Engineer: The target is a CARD domain-containing protein from Pseudocrenilabrinae: FAGASVAKNHFVDERRSKLIQRVSNITPILDDLLQKDFIDEEVYADIRAHKTSQEKMRNLLSHIVKDGDTSKEAFYQVLRKHQKMLIENLIQNSTK

The starting nanobody, numbered sequentially along its chain, is: EVQLVESGGGLVQAGGSLRLSCVASGIEELSEDMAWYRQPPGNERDWVATIVGDFLMYADSVKGRFTVSRDNAKNTLYLQMNSLEPEDTATYYCWDHDRLIWGQGTLVTVSS

The two are predicted to dock like this:
């Protein structure tokens, strides 16, 4: 990692598909993001209106990615808090 | 007790370089998830860079100029800062996400 301008993408980007597939209890994550002002009430309500965890996660990721790298890092920290074992597994590139 | 101590800050002219160090004591090895944050004067603490496993992640404002790295034998996290700008002036903090501890901070002042 020689300080190149393009080393690796953010964890949230690199693991997008597995986050969508594997994160099932999204409500505590949404609550925490709302409390920290990373999403607003309208986004919170919109995400919760979706029927499946997969659709909820897709829509959440769409909002997070648009807001830039600070939002991605905040989301990563919230994921670590609520989904610790899953996130540790995905950091080590373990298979499902 | 586990402690993180930053060093390497100081006054530097725009275009210059600094390398910050964060030494961890009271532990046998650095956490997998380590980060740098900075707090500009009168502002909130902003994320700068994260190293976690094989992932290196940077805020857009520092990509291509800053490099995070670690030396596990020395329990030390580094931030190499090149092409410094006055907007990089801040107190820089080391963050251990696994242990939820902050360092004390080291001040970087970039003058024009």
């Amino acid at each position: 990692f020689a300080g190149a301008s393009v080393a690796k993408n953010h964890f949230v980007d690199e693991r997008r598909s597995k986050l969508i597939q594997r994160v099932s209890n999204i409500t505590p994550i949404l609550d925490d993001l709302l409390q920290k002002d990373f999403i607003d009430e309208e986004v919170y309500a919109d995400i919760r209106a979706h029927k499946t965890s997969q659709e909820k996660m897709r829509n959440l990721l769409s909002h997070i990615v648009k807001d830039g790298d600070t939002s991605k890092e905040a989301f990563y920290q919230v994921l670590r808090k609520h989904q610790k074992m899953l996130i540790e597994n995905l950091i080590q590139n373990s298979t499902k | 007790e586990v402690q993180l101590v930053e060093s390497g800050g100081g006054l530097v002219q725009a275009g210059g370089s600094l390398r910050l160090s964060c030494v961890a004591s009271g532990i046998e090895e650095l956490s997998e998830d380590m980060a740098w944050y900075r707090q500009p004067p009168g502002n909130e603490r902003d994320w700068v860079a994260t190293i976690v496993g094989d992932f290196l992640m940077y805020a857009d404002s520092v990509k291509g100029r800053f490099t995070v790295s670690r030396d596990n034998a020395k329990n030390t996290l580094y931030l190499q800062m090149n092409s410094l700008e006055p907007e990089d002036t801040a107190t820089y903090y080391c963050w251990d996400h696994d242990r939820l501890i902050w360092g004390q901070g080291t001040l970087v002042t970039v003058s024009s």

Analyst: All structures and outcomes here come from comparing computed predictions, not from measurements.

Engineer: What does D54S/F55N do in the binder's CDR2?

Analyst: It makes a poorer predicted binder than the start. Binder Phe55 originally rests against target Phe11, Glu14 and Arg15, while Asp54 only grazes target Lys8. The mutant cannot be placed reliably, perhaps because a small amide cannot replace the ring's packing.

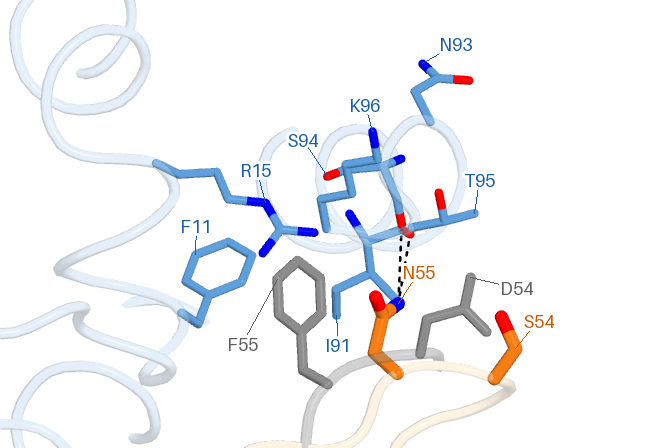
D54S/F55N near target Phe11, Arg15 and Ile91, with old side chains gray, new ones orange and target residues blue. The close-ups each come from a single predicted structure, whose polar contacts are dashed; only those that persist from model to model count as bonds in the text.

Engineer: And T50Q/F55K, in the same loop?

Analyst: This is also a poorer predicted binder. Binder Thr50 starts out hydrogen-bonded to target Glu73. Longer, flexible side chains may disturb both that bond and the ring's contacts, but no dependable pose shows it.

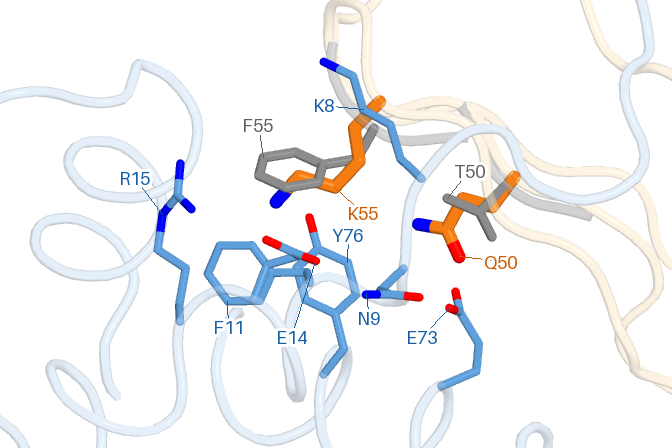
T50Q/F55K laid onto the earlier pose, near target Phe11, Glu14 and Glu73.

Engineer: What about T50V/Y58N?

Analyst: The result is a poorer predicted binder, with uncertain placement. Valine has threonine's shape but no hydroxyl for target Glu73. Binder Tyr58 only brushes target Asp69, so the missing hydroxyl is a plausible cause, though neither change is isolated.

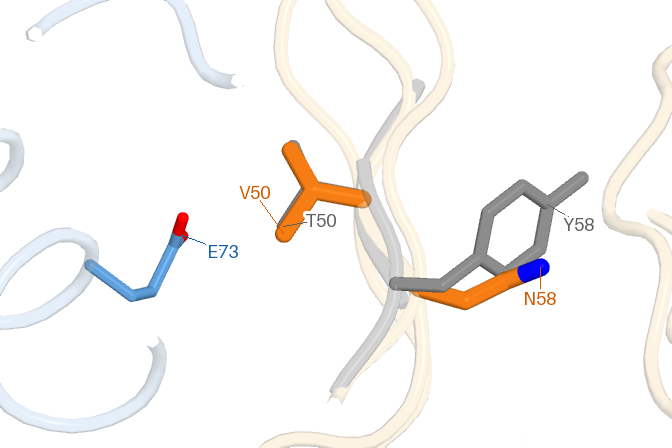
T50V/Y58N laid onto the earlier pose, beside target Glu73.

Engineer: How does T50I/D98E fare, reaching into CDR3?

Analyst: It is a poorer predicted binder than the start. Isoleucine's side chain cannot hydrogen-bond to target Glu73. Binder Asp98 forms a salt bridge with target Arg80, and glutamate keeps that charge at a longer reach, but the mutant's contacts are unresolved.

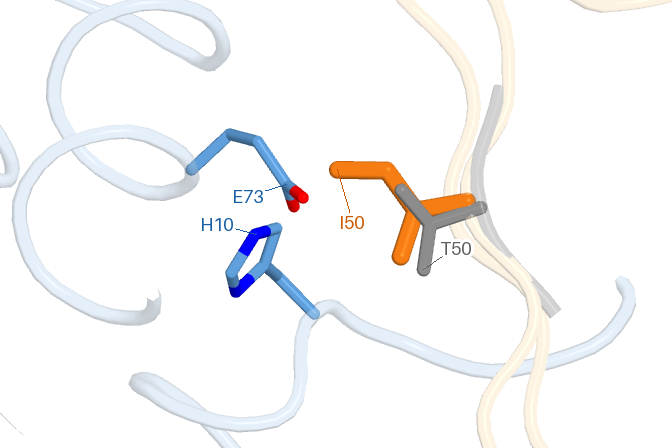
T50I overlaid on the earlier pose, with target His10 and Glu73.

Engineer: And T50S/L56P in CDR2?

Analyst: Again the mutant is a poorer predicted binder, without a settled pose. Serine retains a hydroxyl, and binder Leu56 hardly meets target Lys8, so the contacts explain little. Proline might distort the loop's backbone.

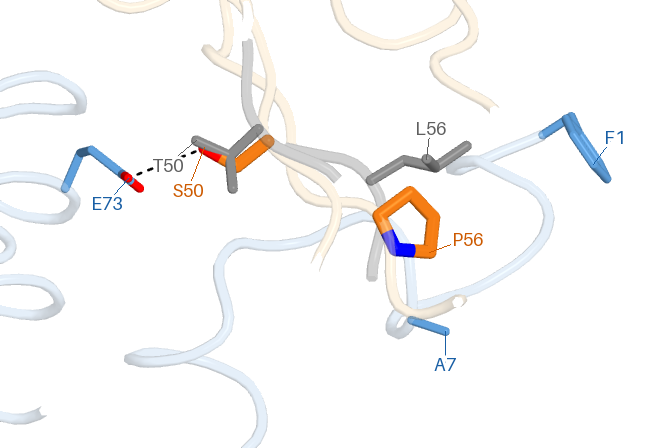
T50S/L56P with target Phe1, Ala7 and Glu73.

Engineer: What comes of V52M/F55L/M57Q?

Analyst: A poorer predicted binder comes of it. In the start, binder Val52 lies against target Ile91, and binder Met57 against target His10 and Phe11. Reshaping these while removing the Phe55 ring may spoil a largely hydrophobic fit, although the new arrangement is uncertain.

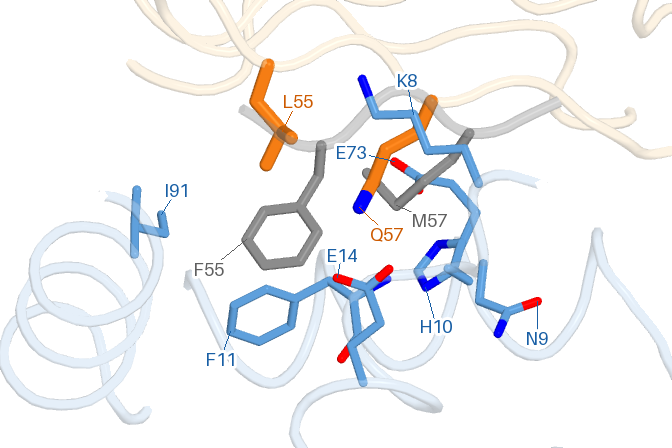
F55L/M57Q near target His10, Phe11 and Ile91.

Engineer: How about T50R/F55I?

Analyst: That pair yields a poorer predicted binder, so the start remains the running best. Arginine could in principle pair with target Glu73, but no reliable pose emerges. It may be too long for threonine's place, and isoleucine offers target Phe11 no aromatic face.

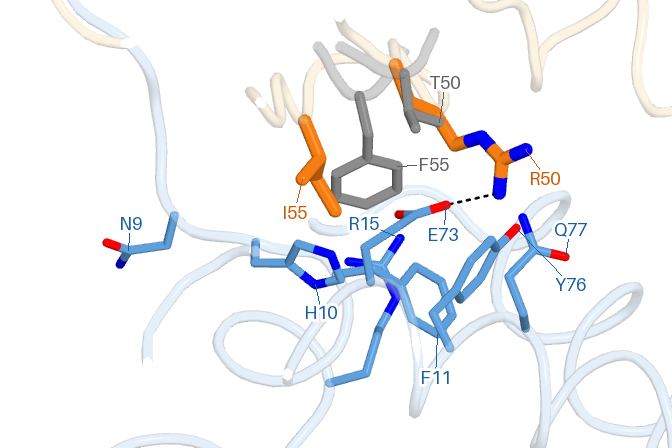
T50R/F55I near target Phe11, Glu73 and Tyr76.

Engineer: What happens with D33S/D54G, in CDR1 and CDR2?

Analyst: It is a far better predicted binder and becomes the running best. Binder Ser33 gives up aspartate's salt bridge to target Arg80, but packs against that residue and keeps a hydrogen bond to target Tyr76. Binder Gly54 gains a backbone hydrogen bond with target Ala7, and binder Phe55 now reaches target Ile91. Smaller residues may let the surfaces settle closer, though the credit cannot be divided.

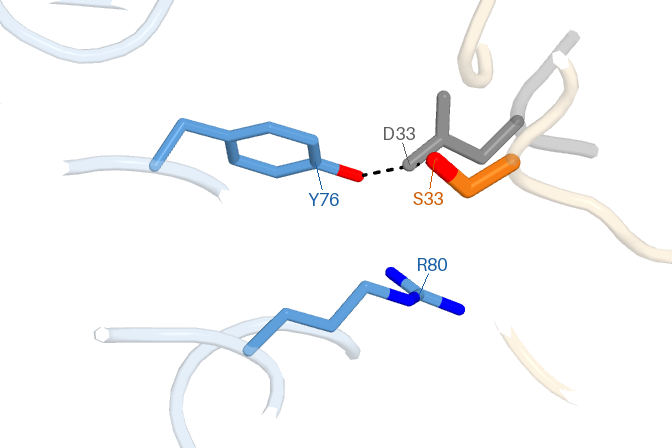
D33S with target Tyr76 and Arg80.

Engineer: On that design, what does V52Y/F55I do?

Analyst: It produces a much poorer predicted binder. Binder Tyr52 still meets target Ile91, but Ile55 touches only that residue, where Phe55 also covers target Ala7, Phe11, Glu14, Arg15 and Ser94. The pose shifts, perhaps through lost ring contacts or added bulk at 52.

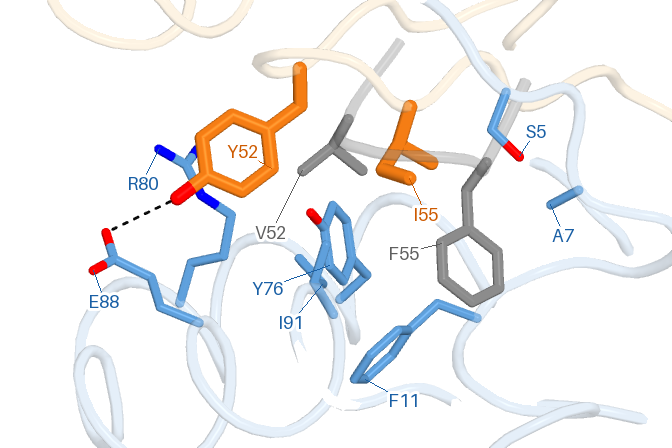
V52Y/F55I near target Ala7, Phe11 and Ile91.

Engineer: And S33L/D98Y, in CDR1 and CDR3?

Analyst: This one is a far poorer predicted binder. The running best has binder Ser33 bonded to target Tyr76 and binder Asp98 paired with target Arg80 and Lys84. The mutant docks differently, with Leu33 on target Glu73 and Tyr98 at target Lys8, Asn9 and Asp69. The original polar contacts probably help set the orientation.

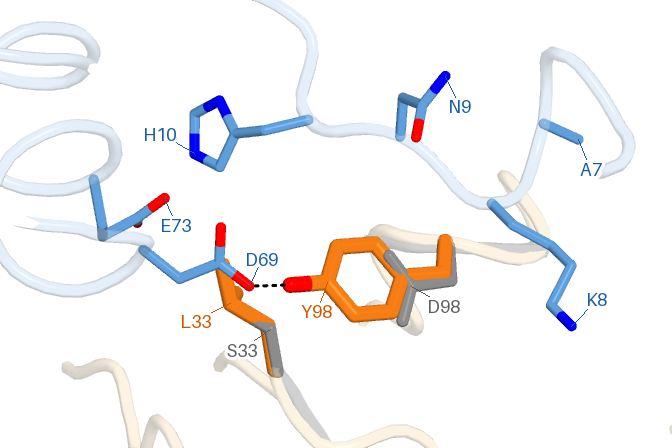
S33L/D98Y with the old binder laid onto the new pose, near target Lys8, Asn9, Asp69 and Glu73.

Engineer: What about F55Y/H97T, in CDR2 and CDR3?

Analyst: The mutant is a much better predicted binder, and both changes carry forward. Binder Tyr55 keeps the ring on target Ala7, Phe11, Ile91 and Ser94 but leaves Glu14 and Arg15. Binder Thr97 retains histidine's contact with target Gln77 but not with Arg80. Framework Trp47 also gains contacts with target His10 and Thr70, suggesting a broader adjustment of the fit.

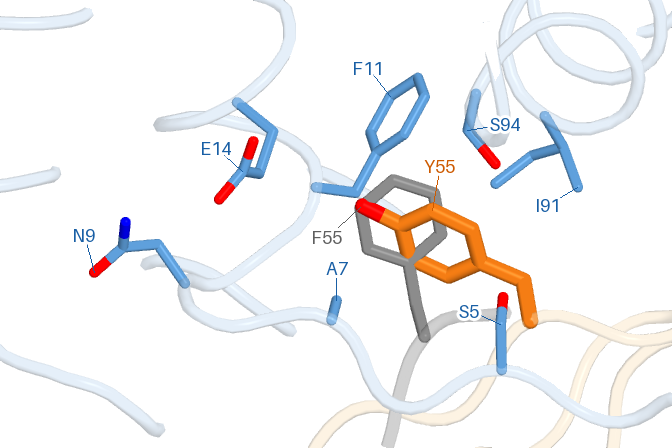
F55Y among target Ala7, Phe11, Ile91 and Ser94.

Engineer: How does Y55W/Y58W/D98E compare?

Analyst: It is a far poorer predicted binder than the running best. Binder Trp55 still packs widely, position 58 moves from target Val6 to Ala7, and binder Glu98 keeps the bridge to target Arg80. However, Ser33 loses its bond to target Tyr76, and CDR2 loses backbone bonds to target Ser5. The larger side chains may push these partners apart.

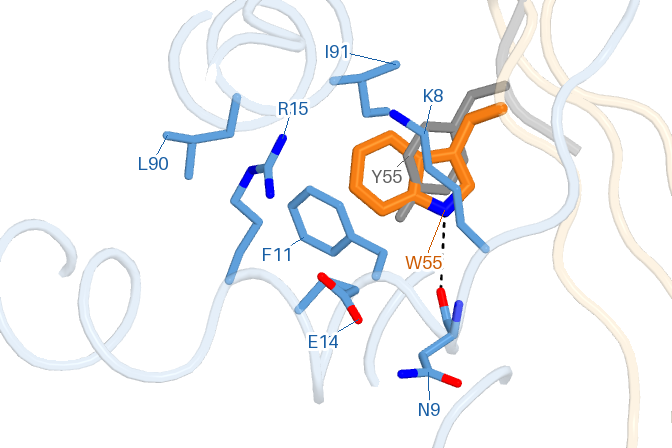
Y55W near target Asn9, Phe11, Glu14 and Ile91.

Engineer: What of S31D/G54D/L100E, one change in each CDR?

Analyst: Together they give a better predicted binder, the new running best. Binder position 31 has no stable contact before or after, and Asp54 loses glycine's backbone bond to target Ser5. Binder Glu100 just reaches target Lys36 and Lys81, where leucine has no lasting contact, and binder Asp98 gains packing on target Arg80. Added negative charge may suit these basic residues, but the contacts explain the gain only weakly.

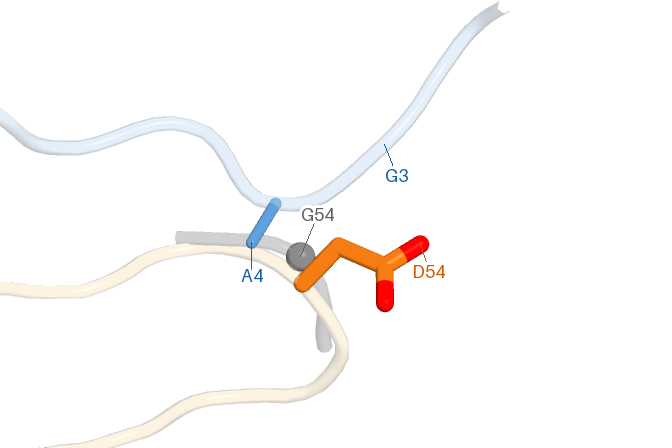
G54D near target Gly3 and Ala4.

Engineer: And A35M/D54G, in CDR1 and CDR2?

Analyst: That makes a much poorer predicted binder. Binder Ala35 only skims target Glu73, whereas Met35 presses on target Tyr76 and Gln77, and binder Trp47 loses interactions with target His10, Thr70 and Glu73. Gly54 barely reaches target Thr95 and appears in earlier running bests, so crowding by methionine is the likelier cause.

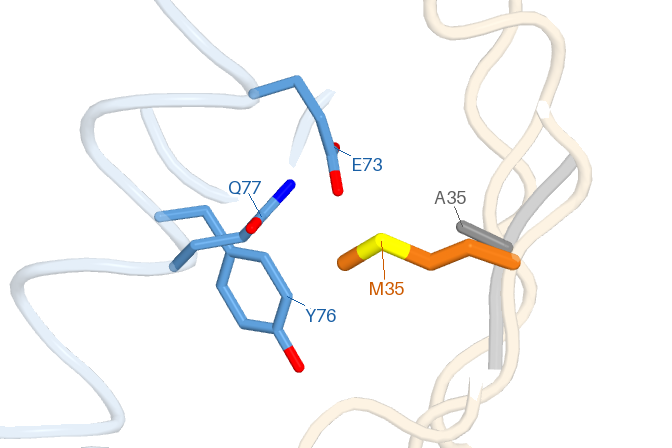
A35M with target Glu73, Tyr76 and Gln77.

Engineer: What does A35L/V52K/Y55Q give?

Analyst: A far poorer predicted binder, with no trustworthy pose. It adds bulk at binder position 35, puts a charge where Val52 meets target Ile91, and removes the ring lying on target Phe11, Ile91 and Ser94. Any of these could be responsible.

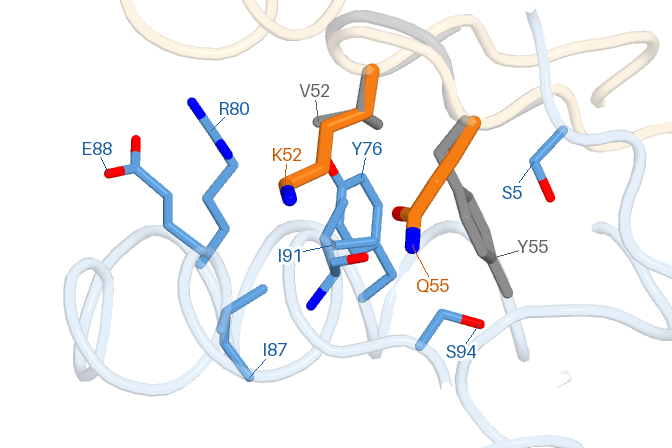
V52K/Y55Q laid onto the earlier pose, near target Glu88, Ile91 and Ser94.

Engineer: And L30M/Y55F, in CDR1 and CDR2?

Analyst: It is about as good a predicted binder, so the running best stays. Binder position 30 makes no steady contact either way, and Phe55 covers the same target residues as tyrosine, plus Ala7. The ring therefore seems to matter more than its hydroxyl.

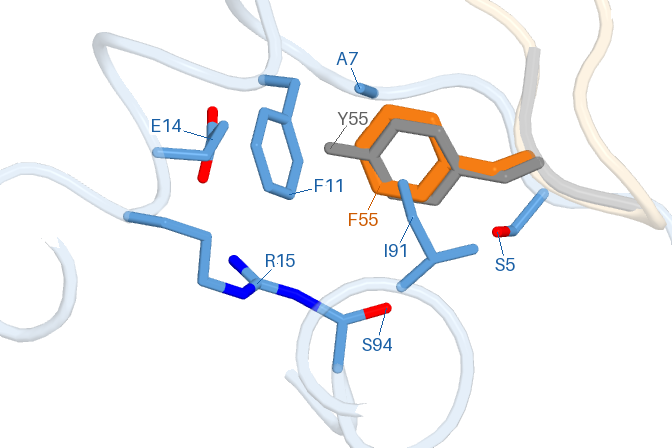
Y55F among target Ala7, Phe11, Ile91 and Ser94.

Engineer: Which design is best overall?

Analyst: The one carrying S31D/D33S/F55Y/H97T/L100E, with position 54 back at aspartate, is a far better predicted binder than the start and has a confidently modelled interface: EVQLVESGGGLVQAGGSLRLSCVASGIEELDESMAWYRQPPGNERDWVATIVGDYLMYADSVKGRFTVSRDNAKNTLYLQMNSLEPEDTATYYCWDTDREIWGQGTLVTVSS

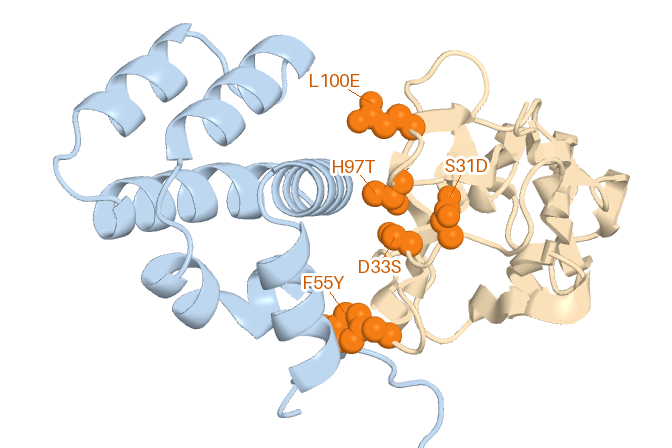
The whole final complex, with the target pale blue, the binder pale orange and side chains that differ from the start as orange spheres.

Engineer: What does this target want from a binder?

Analyst: The predictions favor a largely hydrophobic CDR2, with tyrosine or phenylalanine at 55 against target Phe11, Ile91 and Ser94. Beside it, binder Val52 meets target Ile91, and binder Met57 meets target His10, Phe11 and Tyr76. Framework Trp47 covers target His10, Asp69, Thr70 and Glu73.

They also favor compact polar residues in the binder: Ser33 for target Tyr76, Thr50 for target Glu73, and acidic Asp98 for target Arg80 and Lys84. Binder Thr97 rests on target Gln77, which hydrogen-bonds to binder Tyr37 and Trp95.

They disfavor mutants that replace Thr50 or Asp98, enlarge positions 35 or 52, or put leucine at 33, as well as those with tryptophan or a nonaromatic residue at 55. Each of these changes comes with others, so its individual effect remains an inference.